# Side-chain requirements of a nanobody directed against HspQ

The nanobody examined here covers a surface of the *Motilimonas* heat shock protein HspQ made up of an exposed β-strand and the strands, loops and helices around it. The site offers backbone groups for hydrogen bonding, alongside both hydrophobic and polar side chains.

Target sequence: MTHCKFHMGQLVEHQVHGYRGVIYGVDAAFNLAEQQYQHLLSSGENIMQPWYLVMVDDSNKLAYIAESNLLESDDHEHIRHPMLAYVFAHFNGERYFLNESIH

Starting nanobody: QVQLVESGGGLVQAGDSLRLSCAASGLTISDYTMGWFRQAPGREREFVASISWSGDTSYGTDSVKGRFAISRDNAKNTMYLQMNSLKPEDTAVYYCAAFRWEDAFTVDLYWGQGTQVTVSS

A model of the two together, with the target as the first chain:
């Protein structure tokens, strides 16, 4: 059972850096190419929480962010990201919904 | 704006070689861990090779190690993947990626659009 606070299409804000984004992927624990993260992580505690793939607003940046660094966004404006339309088909004023042709 | 553009893919015969290139703009590749990933139809994206900001290399599997070699040219801001002794199982879309820790809880990611490699038997 996954205890993830956030879900696909949800608008979030980075707690430290202050930017907004939309969640387009959810991992119950850190899962970004194990060989890569083993060489880059100095602490094991941050890998035992959910991590999220986020399209960062007003950029072409993607970010992989631990749950402890995310807040639900109170700002419901559209996310501006070049990848958005490839993943999401619809925004209802609160969250995004997946494009059914993307798997 | 960051762009990673792969090139050098194509259709080849088993046993052939290919060299993939990833030209970067909007970032300096020497500040990032640069990597190659591949994805065959119906399969998950697979780690192929990486080269760290300090030049350390890593390879995903034993079958890739010894056949493939990752390198970079910082002056051209371009990363390469030399693929030798290609096999049909190497058929995939190959993606260039750039990774950097922003902090202990945040990884910045950029992906290219991919280049198709097809190896016929």
């Amino acid at each position: 059972m996954t205890h993830c606070k956030f879900h696909m299409g949800q608008l979030v804000e980075h707690q430290v850096h202050g930017y907004r984004g939309v969640i387009y992927g959810v991992d119950a624990a850190f899962n970004l190419a194990e060989q890569q993260y083993q060489h880059l992580l100095s602490s094991g505690e941050n890998i035992m929480q959910p991590w999220y793939l986020v399209m960062v607003d007003d950029s072409n940046k993607l970010a992989y962010i631990a749950e402890s660094n995310l807040l639900e966004s109170d700002d419901h404006e559209h996310i501006r990201h070049p990848m958005l339309a490839y993943v999401f088909a619809h925004f209802n004023g609160e969250r995004y919904f997946l494009n059914e042709s993307i798997h | 704006q960051v762009q990673l553009v792969e090139s050098g893919g194509g259709l080849v015969q088993a046993g052939d070689s290919l060299r993939l290139s990833c030209a970067a703009s909007g970032l300096t590749i020497s500040d990032y861990t640069m990597g190659w990933f591949r994805q065959a139809p119906g399969r998950e994206r697979e780690f192929v090779a990486s080269i760290s900001w300090s030049g350390d290399t890593s390879y995903g599997t034993d079958s890739v190690k010894g056949r493939f070699a990752i390198s970079r040219d910082n002056a051209k801001n371009t990363m390469y993947l030399q693929m030798n002794s290609l096999k049909p199982e190497d058929t995939a879309v190959y993606y260039c990626a750039a990774f950097r820790w922003e902090d202990a809880f945040t990884v910045d990611l950029y992906w290219g659009q991919g280049t198709q490699v097809t190896v016929s038997s």

Numbering is sequential along each chain and follows no antibody scheme. In the starting model, the binder's third complementarity-determining region (CDR3) runs along the exposed strand, with Phe105, Val107 and Leu109 forming backbone hydrogen bonds to target Ala66, Tyr64 and Leu62, respectively.

Each step is compared with the parent sequence, meaning the best design up to that point. All structures and binding effects described here are computed, not measured.

## 1. Asp108 to Asn

The Asp108 to Asn variant is predicted to bind about as well as the parent sequence, which is retained. The neutral amide gives up a salt bridge with target Lys61 but still rests against that lysine. The charge pairing therefore appears to contribute little.

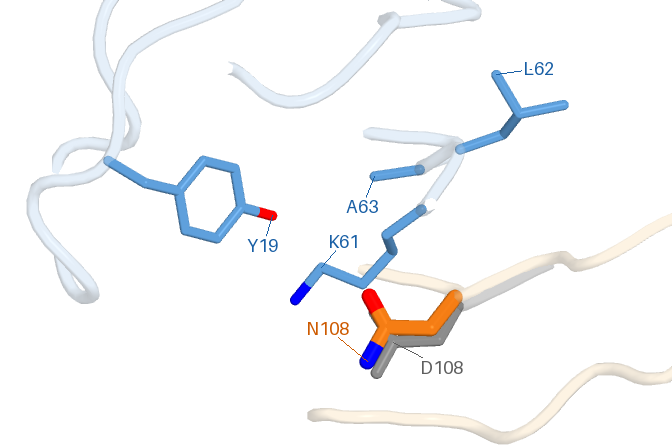
Asp108 to Asn, with the old side chain in gray, the new one in orange, and target Tyr19, Lys61, Leu62 and Ala63 in blue. The close-ups each come from a single predicted structure, whose polar contacts are dashed; the text goes by what most predictions agree on, which may be fewer bonds.

## 2. Val107 to Gly

The binder with Val107 changed to Gly is predicted to underperform the parent sequence severely and is discarded. Valine bonds through its backbone to target Tyr64, whereas the variant cannot be placed reliably. Glycine has the same backbone groups, but its flexibility probably disfavors the extended conformation that β-branched residues support.

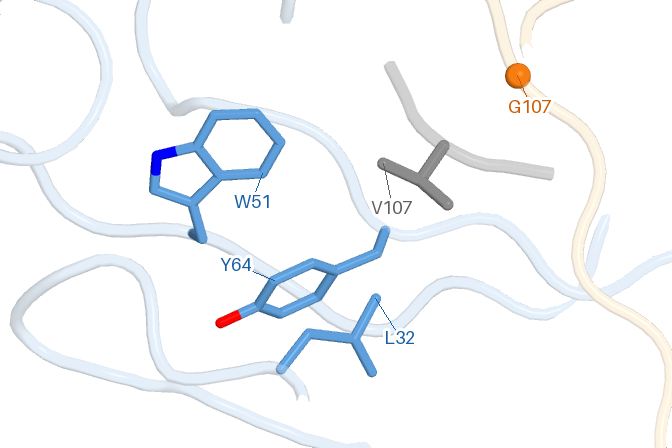
Val107 to Gly, overlaid on the parent pose near target Leu32, Trp51 and Tyr64.

## 3. Leu109 to Phe

In the Leu109 to Phe variant, predicted recognition of HspQ is greatly improved, and this becomes the parent sequence. Phenylalanine keeps the packing and backbone bond with target Leu62, while exchanging contact with target Leu32 for Leu53 and Ala63. Binder Trp101 also gains contact with target Ser43. The broad ring plausibly covers this hydrophobic part of the sheet more fully than leucine does.

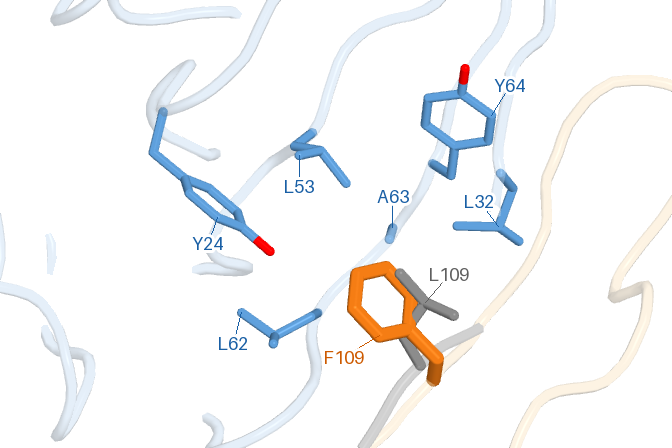
Leu109 to Phe among target Leu32, Leu53, Leu62 and Ala63.

## 4. Phe99 to Pro

Changing Phe99 to Pro gives a far poorer modelled interface, so the parent sequence stands. The phenylalanine, early in CDR3, lies against target Gln36 and Leu40; with proline, no dependable complex emerges. Lost packing and a constrained backbone at the base of the loop may both contribute.

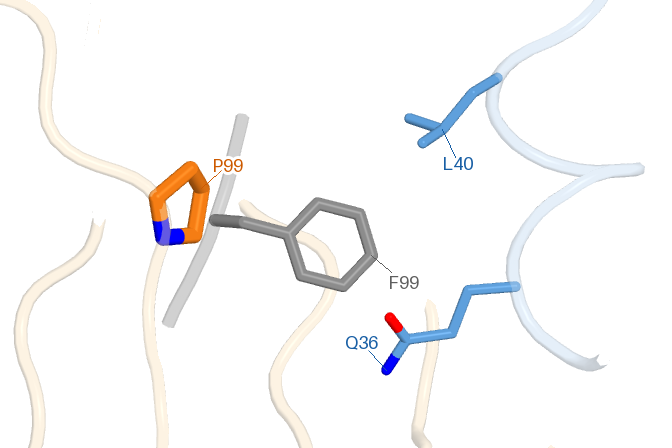
Phe99 to Pro, superimposed on the parent pose beside target Gln36 and Leu40.

## 5. Phe105 to Leu

The Phe105 to Leu variant is expected to bind much less avidly than the parent sequence and is set aside. Phenylalanine contacts target Asn46, Ala66 and Asn69, but the leucine variant has no well-defined binding mode. A branched aliphatic group may fit poorly between the two asparagines, although the contacts do not establish the cause.

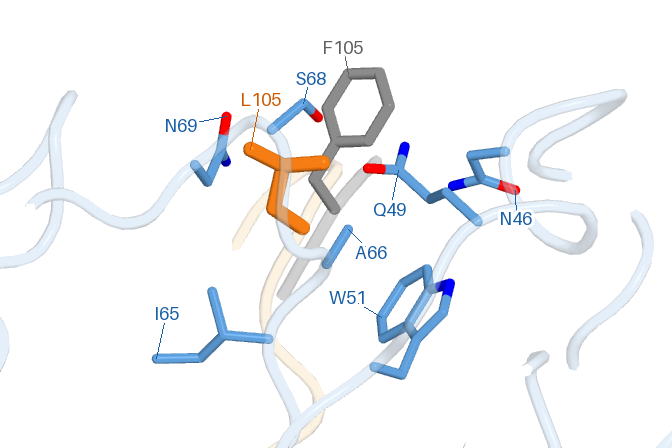
Phe105 to Leu, laid onto the parent pose near target Asn46, Ala66 and Asn69.

## 6. Tyr110 to Thr

With Tyr110 changed to Thr, the binder is predicted to fall far short of the parent sequence, and tyrosine stays. Its ring lies against target Asn60 and Lys61, whereas threonine only grazes the lysine. Binder Trp101 also loses target Ser43, and binder Asp108 its packing against target Lys61. Threonine seems too short to secure this end of CDR3.

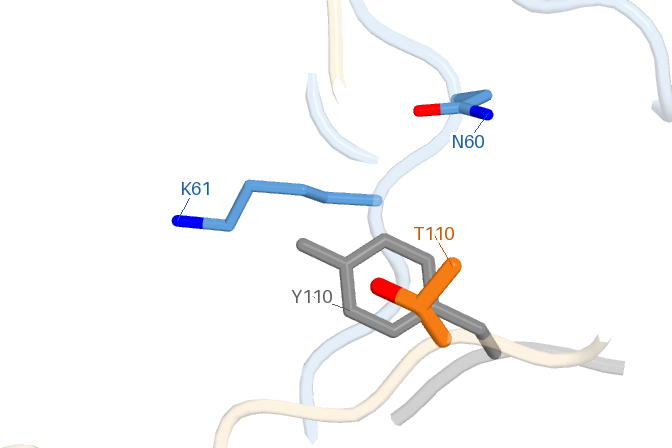
Tyr110 to Thr beside target Asn60 and Lys61.

## 7. Ser50 to Leu

In the Ser50 to Leu variant, computed recognition is much poorer than in the parent sequence, and the substitution is dropped. This CDR2 serine has no persistent target contact, yet replacing it leaves the binding mode uncertain. Lost contacts cannot explain the result; the larger leucine may crowd its surroundings.

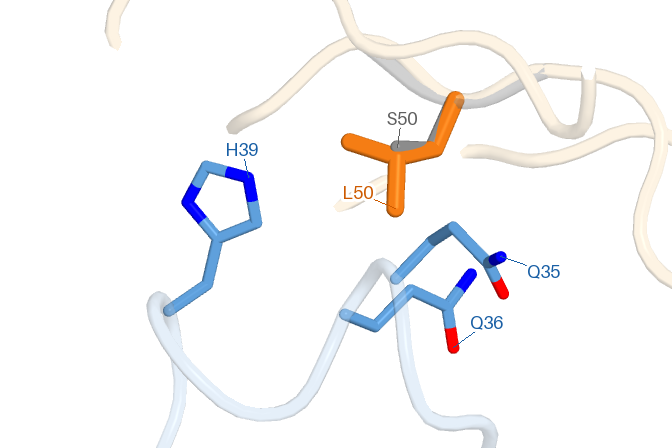
Ser50 to Leu, overlaid on the parent pose near target Gln35, Gln36 and His39.

## 8. Asp103 to Ala

The interface after changing Asp103 to Ala is computed to be much worse, leaving the parent sequence in place. Aspartate hydrogen-bonds to target His17, which a methyl group cannot do, and the variant finds no reliable orientation. This polar link probably helps to position the middle of CDR3.

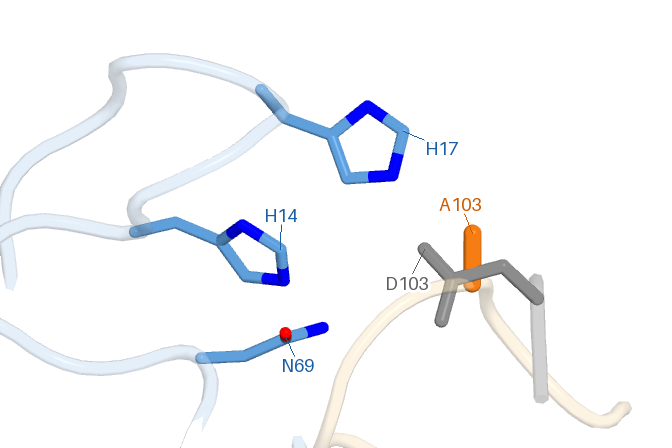
Asp103 to Ala, superimposed on the parent pose with target His14, His17 and Asn69.

## 9. Phe99 to Val, Val107 to Ile and Asp108 to Val

The variant combining Phe99 to Val, Val107 to Ile and Asp108 to Val is predicted to bind more avidly, and becomes the parent sequence. Val99 keeps target Leu40 and trades target Gln36 for Leu41. Ile107 preserves the backbone bond to target Tyr64 and adds packing against target Phe30, Leu41 and Tyr64. Val108 still touches target Lys61, without a salt bridge.

Elsewhere, binder Glu102 takes over that salt bridge and hydrogen-bonds to target Tyr19, Asp103 gains a bond to target Asn69, and Trp101 loses target Ser43. Fuller hydrophobic packing and the rearranged polar network could both help, but no single substitution can be credited.

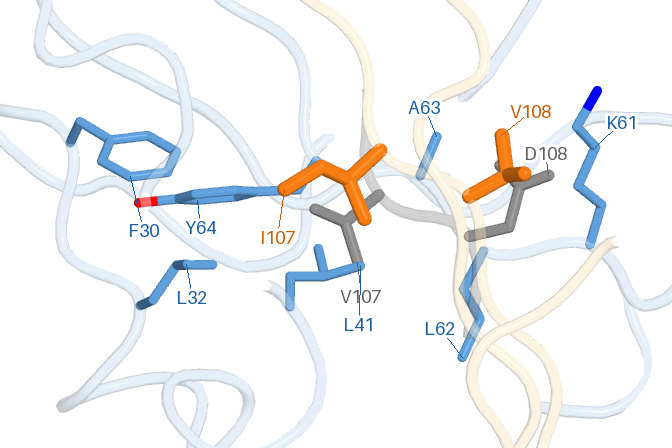
Val107 to Ile and Asp108 to Val with target Phe30, Leu41, Lys61 and Tyr64.

## 10. Ala104 to Gly, Phe105 to Leu and Ile107 to Glu

The binder carrying Ala104 to Gly, Phe105 to Leu and Ile107 to Glu is predicted to trail the parent sequence by a wide margin and is rejected. Position 104 loses its marginal contact with target Glu45 and Trp51, and position 105 its hold on target Ala66 and Asn69. Glu107 touches only target Leu41, so the backbone bonds to target Ala66 and Tyr64 are both gone. A carboxylate in a hydrophobic patch is a plausible cause, though Leu105 is already harmful alone in step 5.

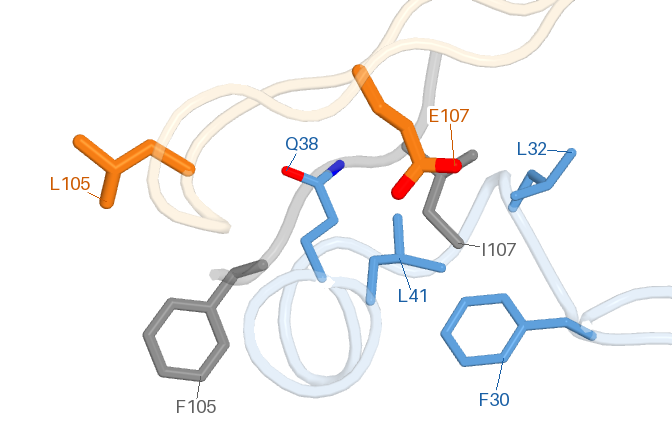
Ile107 to Glu and Phe105 to Leu, with the parent laid onto the new pose near target Phe30, Leu32, Gln38 and Leu41.

## 11. Tyr110 to Phe

In the Tyr110 to Phe variant, modelled recognition roughly equals that of the parent sequence, which is kept. Both rings lie against target Asn60 and Lys61. Taken with the threonine result, this suggests that the ring supplies the useful contact and the hydroxyl is dispensable.

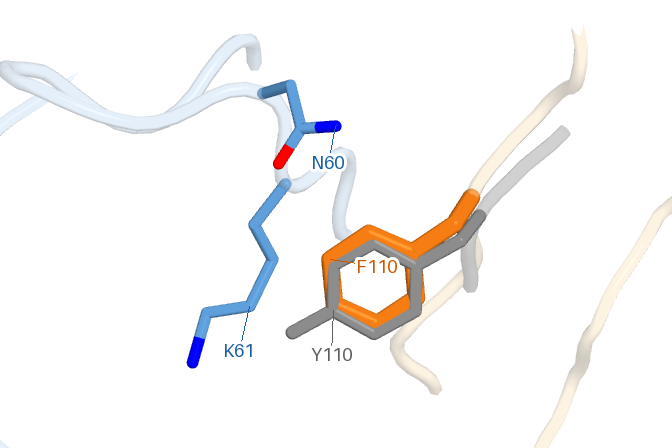
Tyr110 to Phe next to target Asn60 and Lys61.

## 12. Val99 to Tyr, Ala104 to Val and Phe109 to Leu

Together, Val99 to Tyr, Ala104 to Val and Phe109 to Leu are expected to give a far worse interface than the parent sequence and are not retained. Tyr99 hydrogen-bonds to target His39 but loses target Leu41, and Val104 gains a backbone bond to target Asn46. Leu109 keeps target Leu62 while releasing target Tyr37, Leu53 and Ala63. The new bonds apparently fail to offset the lost packing, consistent with the preference for phenylalanine in step 3.

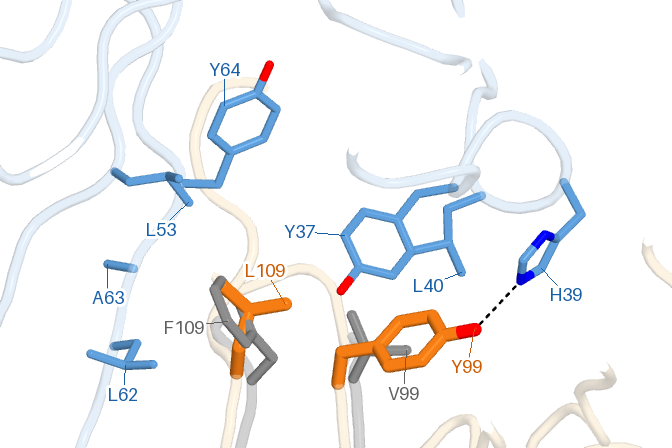
Phe109 to Leu and Val99 to Tyr among target Tyr37, His39, Leu40, Leu53 and Leu62.

## 13. Val99 to Leu, Arg100 to Tyr and Phe105 to Trp

The variant with Val99 to Leu, Arg100 to Tyr and Phe105 to Trp is expected to bind less avidly, so the parent sequence continues. Leu99 contacts target Tyr37 instead of Leu40 and Leu41, and Tyr100 loses arginine's glancing contact with target Leu41. Trp105 retains the phenylalanine's contacts and also reaches target Asn46. Withdrawal from the target's leucine pair may be responsible, but the three effects cannot be separated.

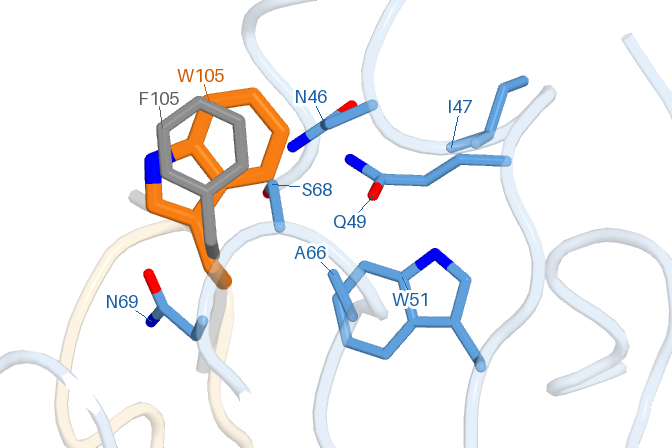
Phe105 to Trp near target Asn46, Trp51, Ala66 and Asn69.

## 14. Ser58 to Gly, Asp103 to Glu and Val108 to Pro

The binder with Ser58 to Gly, Asp103 to Glu and Val108 to Pro is computed to fare far worse than the parent sequence and is discarded. It has no trustworthy placement on HspQ. Ser58, in CDR2, has no stable contact to lose, but lengthening Asp103 could disturb its bonds to target His17 and Asn69. Proline, replacing the valine beside target Lys61, could distort the paired strand. Any of the three may contribute.

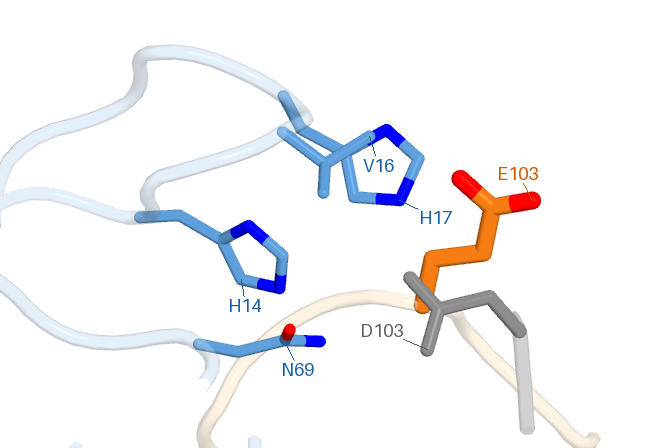
Asp103 to Glu, overlaid on the parent pose near target His14, Val16, His17 and Asn69.

## 15. Phe105 to Asn

In the Phe105 to Asn variant, predicted recognition improves, making this the parent sequence. Asparagine preserves the backbone bond to target Ala66 and the packing against target Ala66 and Asn69, and adds a hydrogen bond to target Asn46. Binder framework residue Phe47 also gains contact with target Leu40. Since similarly sized leucine fares badly here, the benefit probably comes from matching a polar neighborhood rather than from reducing bulk.

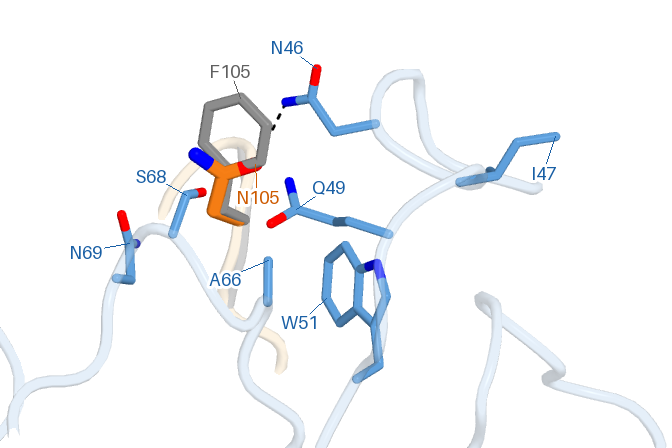
Phe105 to Asn among target Asn46, Ala66, Ser68 and Asn69.

## 16. Glu102 to Tyr

Changing Glu102 to Tyr is predicted to leave the interface much weaker than that of the parent sequence, so glutamate remains. Tyrosine still touches target His17 but loses the packing and hydrogen bond with target Tyr19 and the salt bridge with target Lys61. Binder Asp103 also loses its bond to target Asn69. A bulky neutral ring seems unable to sustain this polar network.

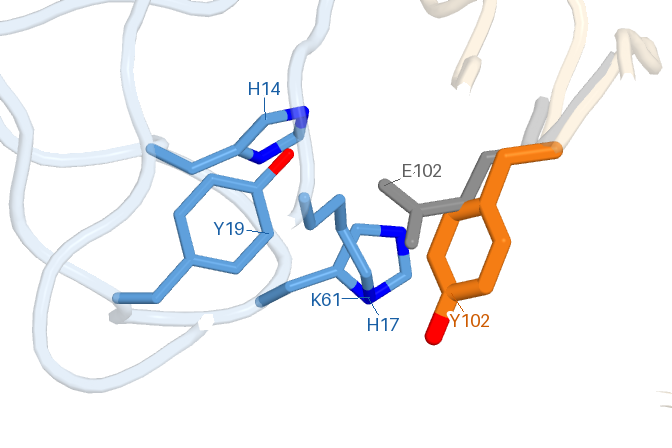
Glu102 to Tyr with target His14, His17, Tyr19 and Lys61.

## 17. Ser50 to Gly, Phe109 to Leu and Tyr110 to His

The variant combining Ser50 to Gly, Phe109 to Leu and Tyr110 to His is expected to bind far less avidly than the parent sequence and is dropped. Its binding mode is unresolved. In the parent, Ser50 now hydrogen-bonds to the backbone of target His39, Phe109 covers target Tyr37, Leu53, Leu62 and Ala63, and Tyr110 meets target Asn60 and Lys61. All three sites may suffer, although only Leu109 is separately shown to be unfavorable.

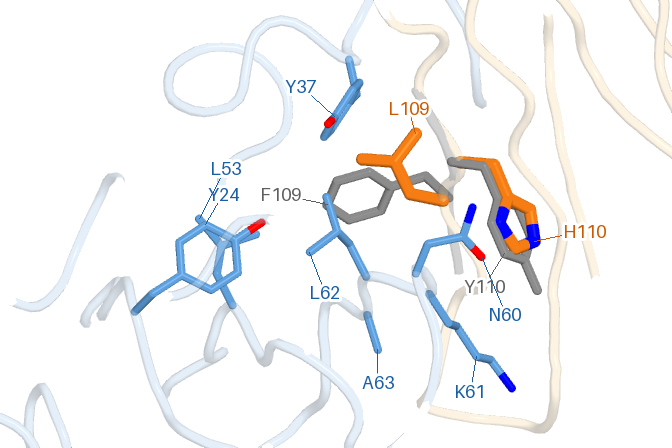
Phe109 to Leu and Tyr110 to His, laid onto the parent pose near target Tyr37, Leu53, Asn60, Lys61 and Leu62.

## 18. Val108 to Gly

The binder with Val108 changed to Gly is predicted to underperform the parent sequence greatly and is not adopted. Valine rests against target Lys61, whereas the glycine variant yields no convincing complex. Because Asp, Asn and Val are all accommodated here, the position seems to need a side chain that meets the lysine and limits backbone flexibility, whether or not it is charged.

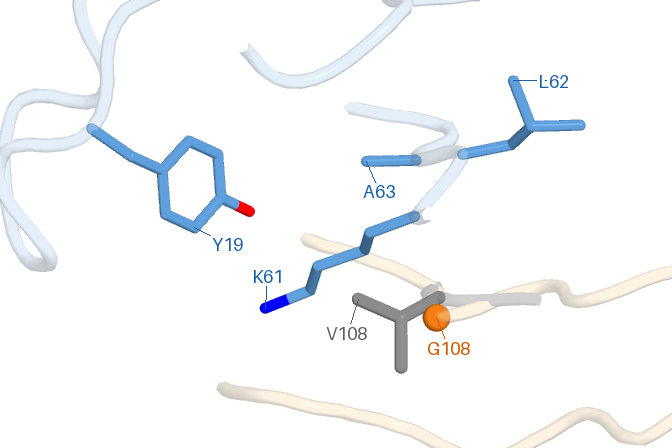
Val108 to Gly, superimposed on the parent pose beside target Tyr19, Lys61, Leu62 and Ala63.

## The resulting design and the preferences of HspQ

The best design is that of step 15, which is predicted to bind far better than the starting nanobody and has a confidently modelled interface. It carries Phe99 to Val, Phe105 to Asn, Val107 to Ile, Asp108 to Val and Leu109 to Phe.

Final nanobody: QVQLVESGGGLVQAGDSLRLSCAASGLTISDYTMGWFRQAPGREREFVASISWSGDTSYGTDSVKGRFAISRDNAKNTMYLQMNSLKPEDTAVYYCAAVRWEDANTIVFYWGQGTQVTVSS

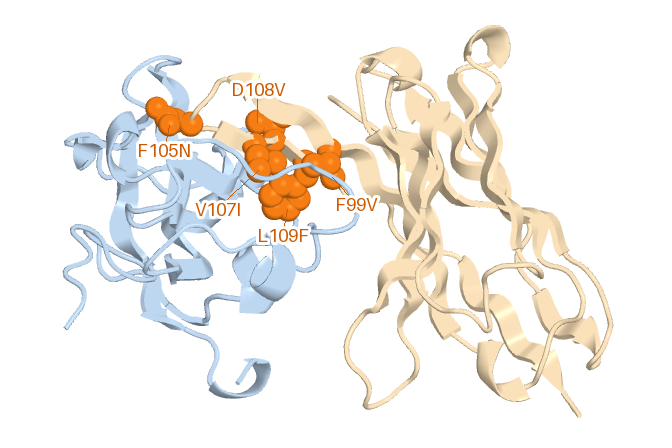
The final complex, with HspQ in pale blue, the nanobody in pale orange and the side chains that differ from the start as orange spheres.

The predictions favor a CDR3 whose backbone at positions 105, 107 and 109 pairs with target Ala66, Tyr64 and Leu62. The clearest side-chain gains are Phe109, against the hydrophobic surface around target Leu53, and Asn105, beside target Asn46. Val99 and Ile107 suit the patch around target Leu41, although their support comes from a combined step. Position 110 favors a Tyr or Phe ring, while the acidic Glu102 and Asp103 engage target His17, Tyr19, Lys61 and Asn69. Binder Trp101, Thr106 and several framework residues also make contacts, but their preferences are untested.

The predictions disfavor glycine at binder positions 107 and 108, proline at 99, leucine at 50 or 105, threonine at 110, and removal of the carboxylates at 102 and 103. Glutamate at 107 and proline at 108 are also suspect, though each is tested only alongside other substitutions.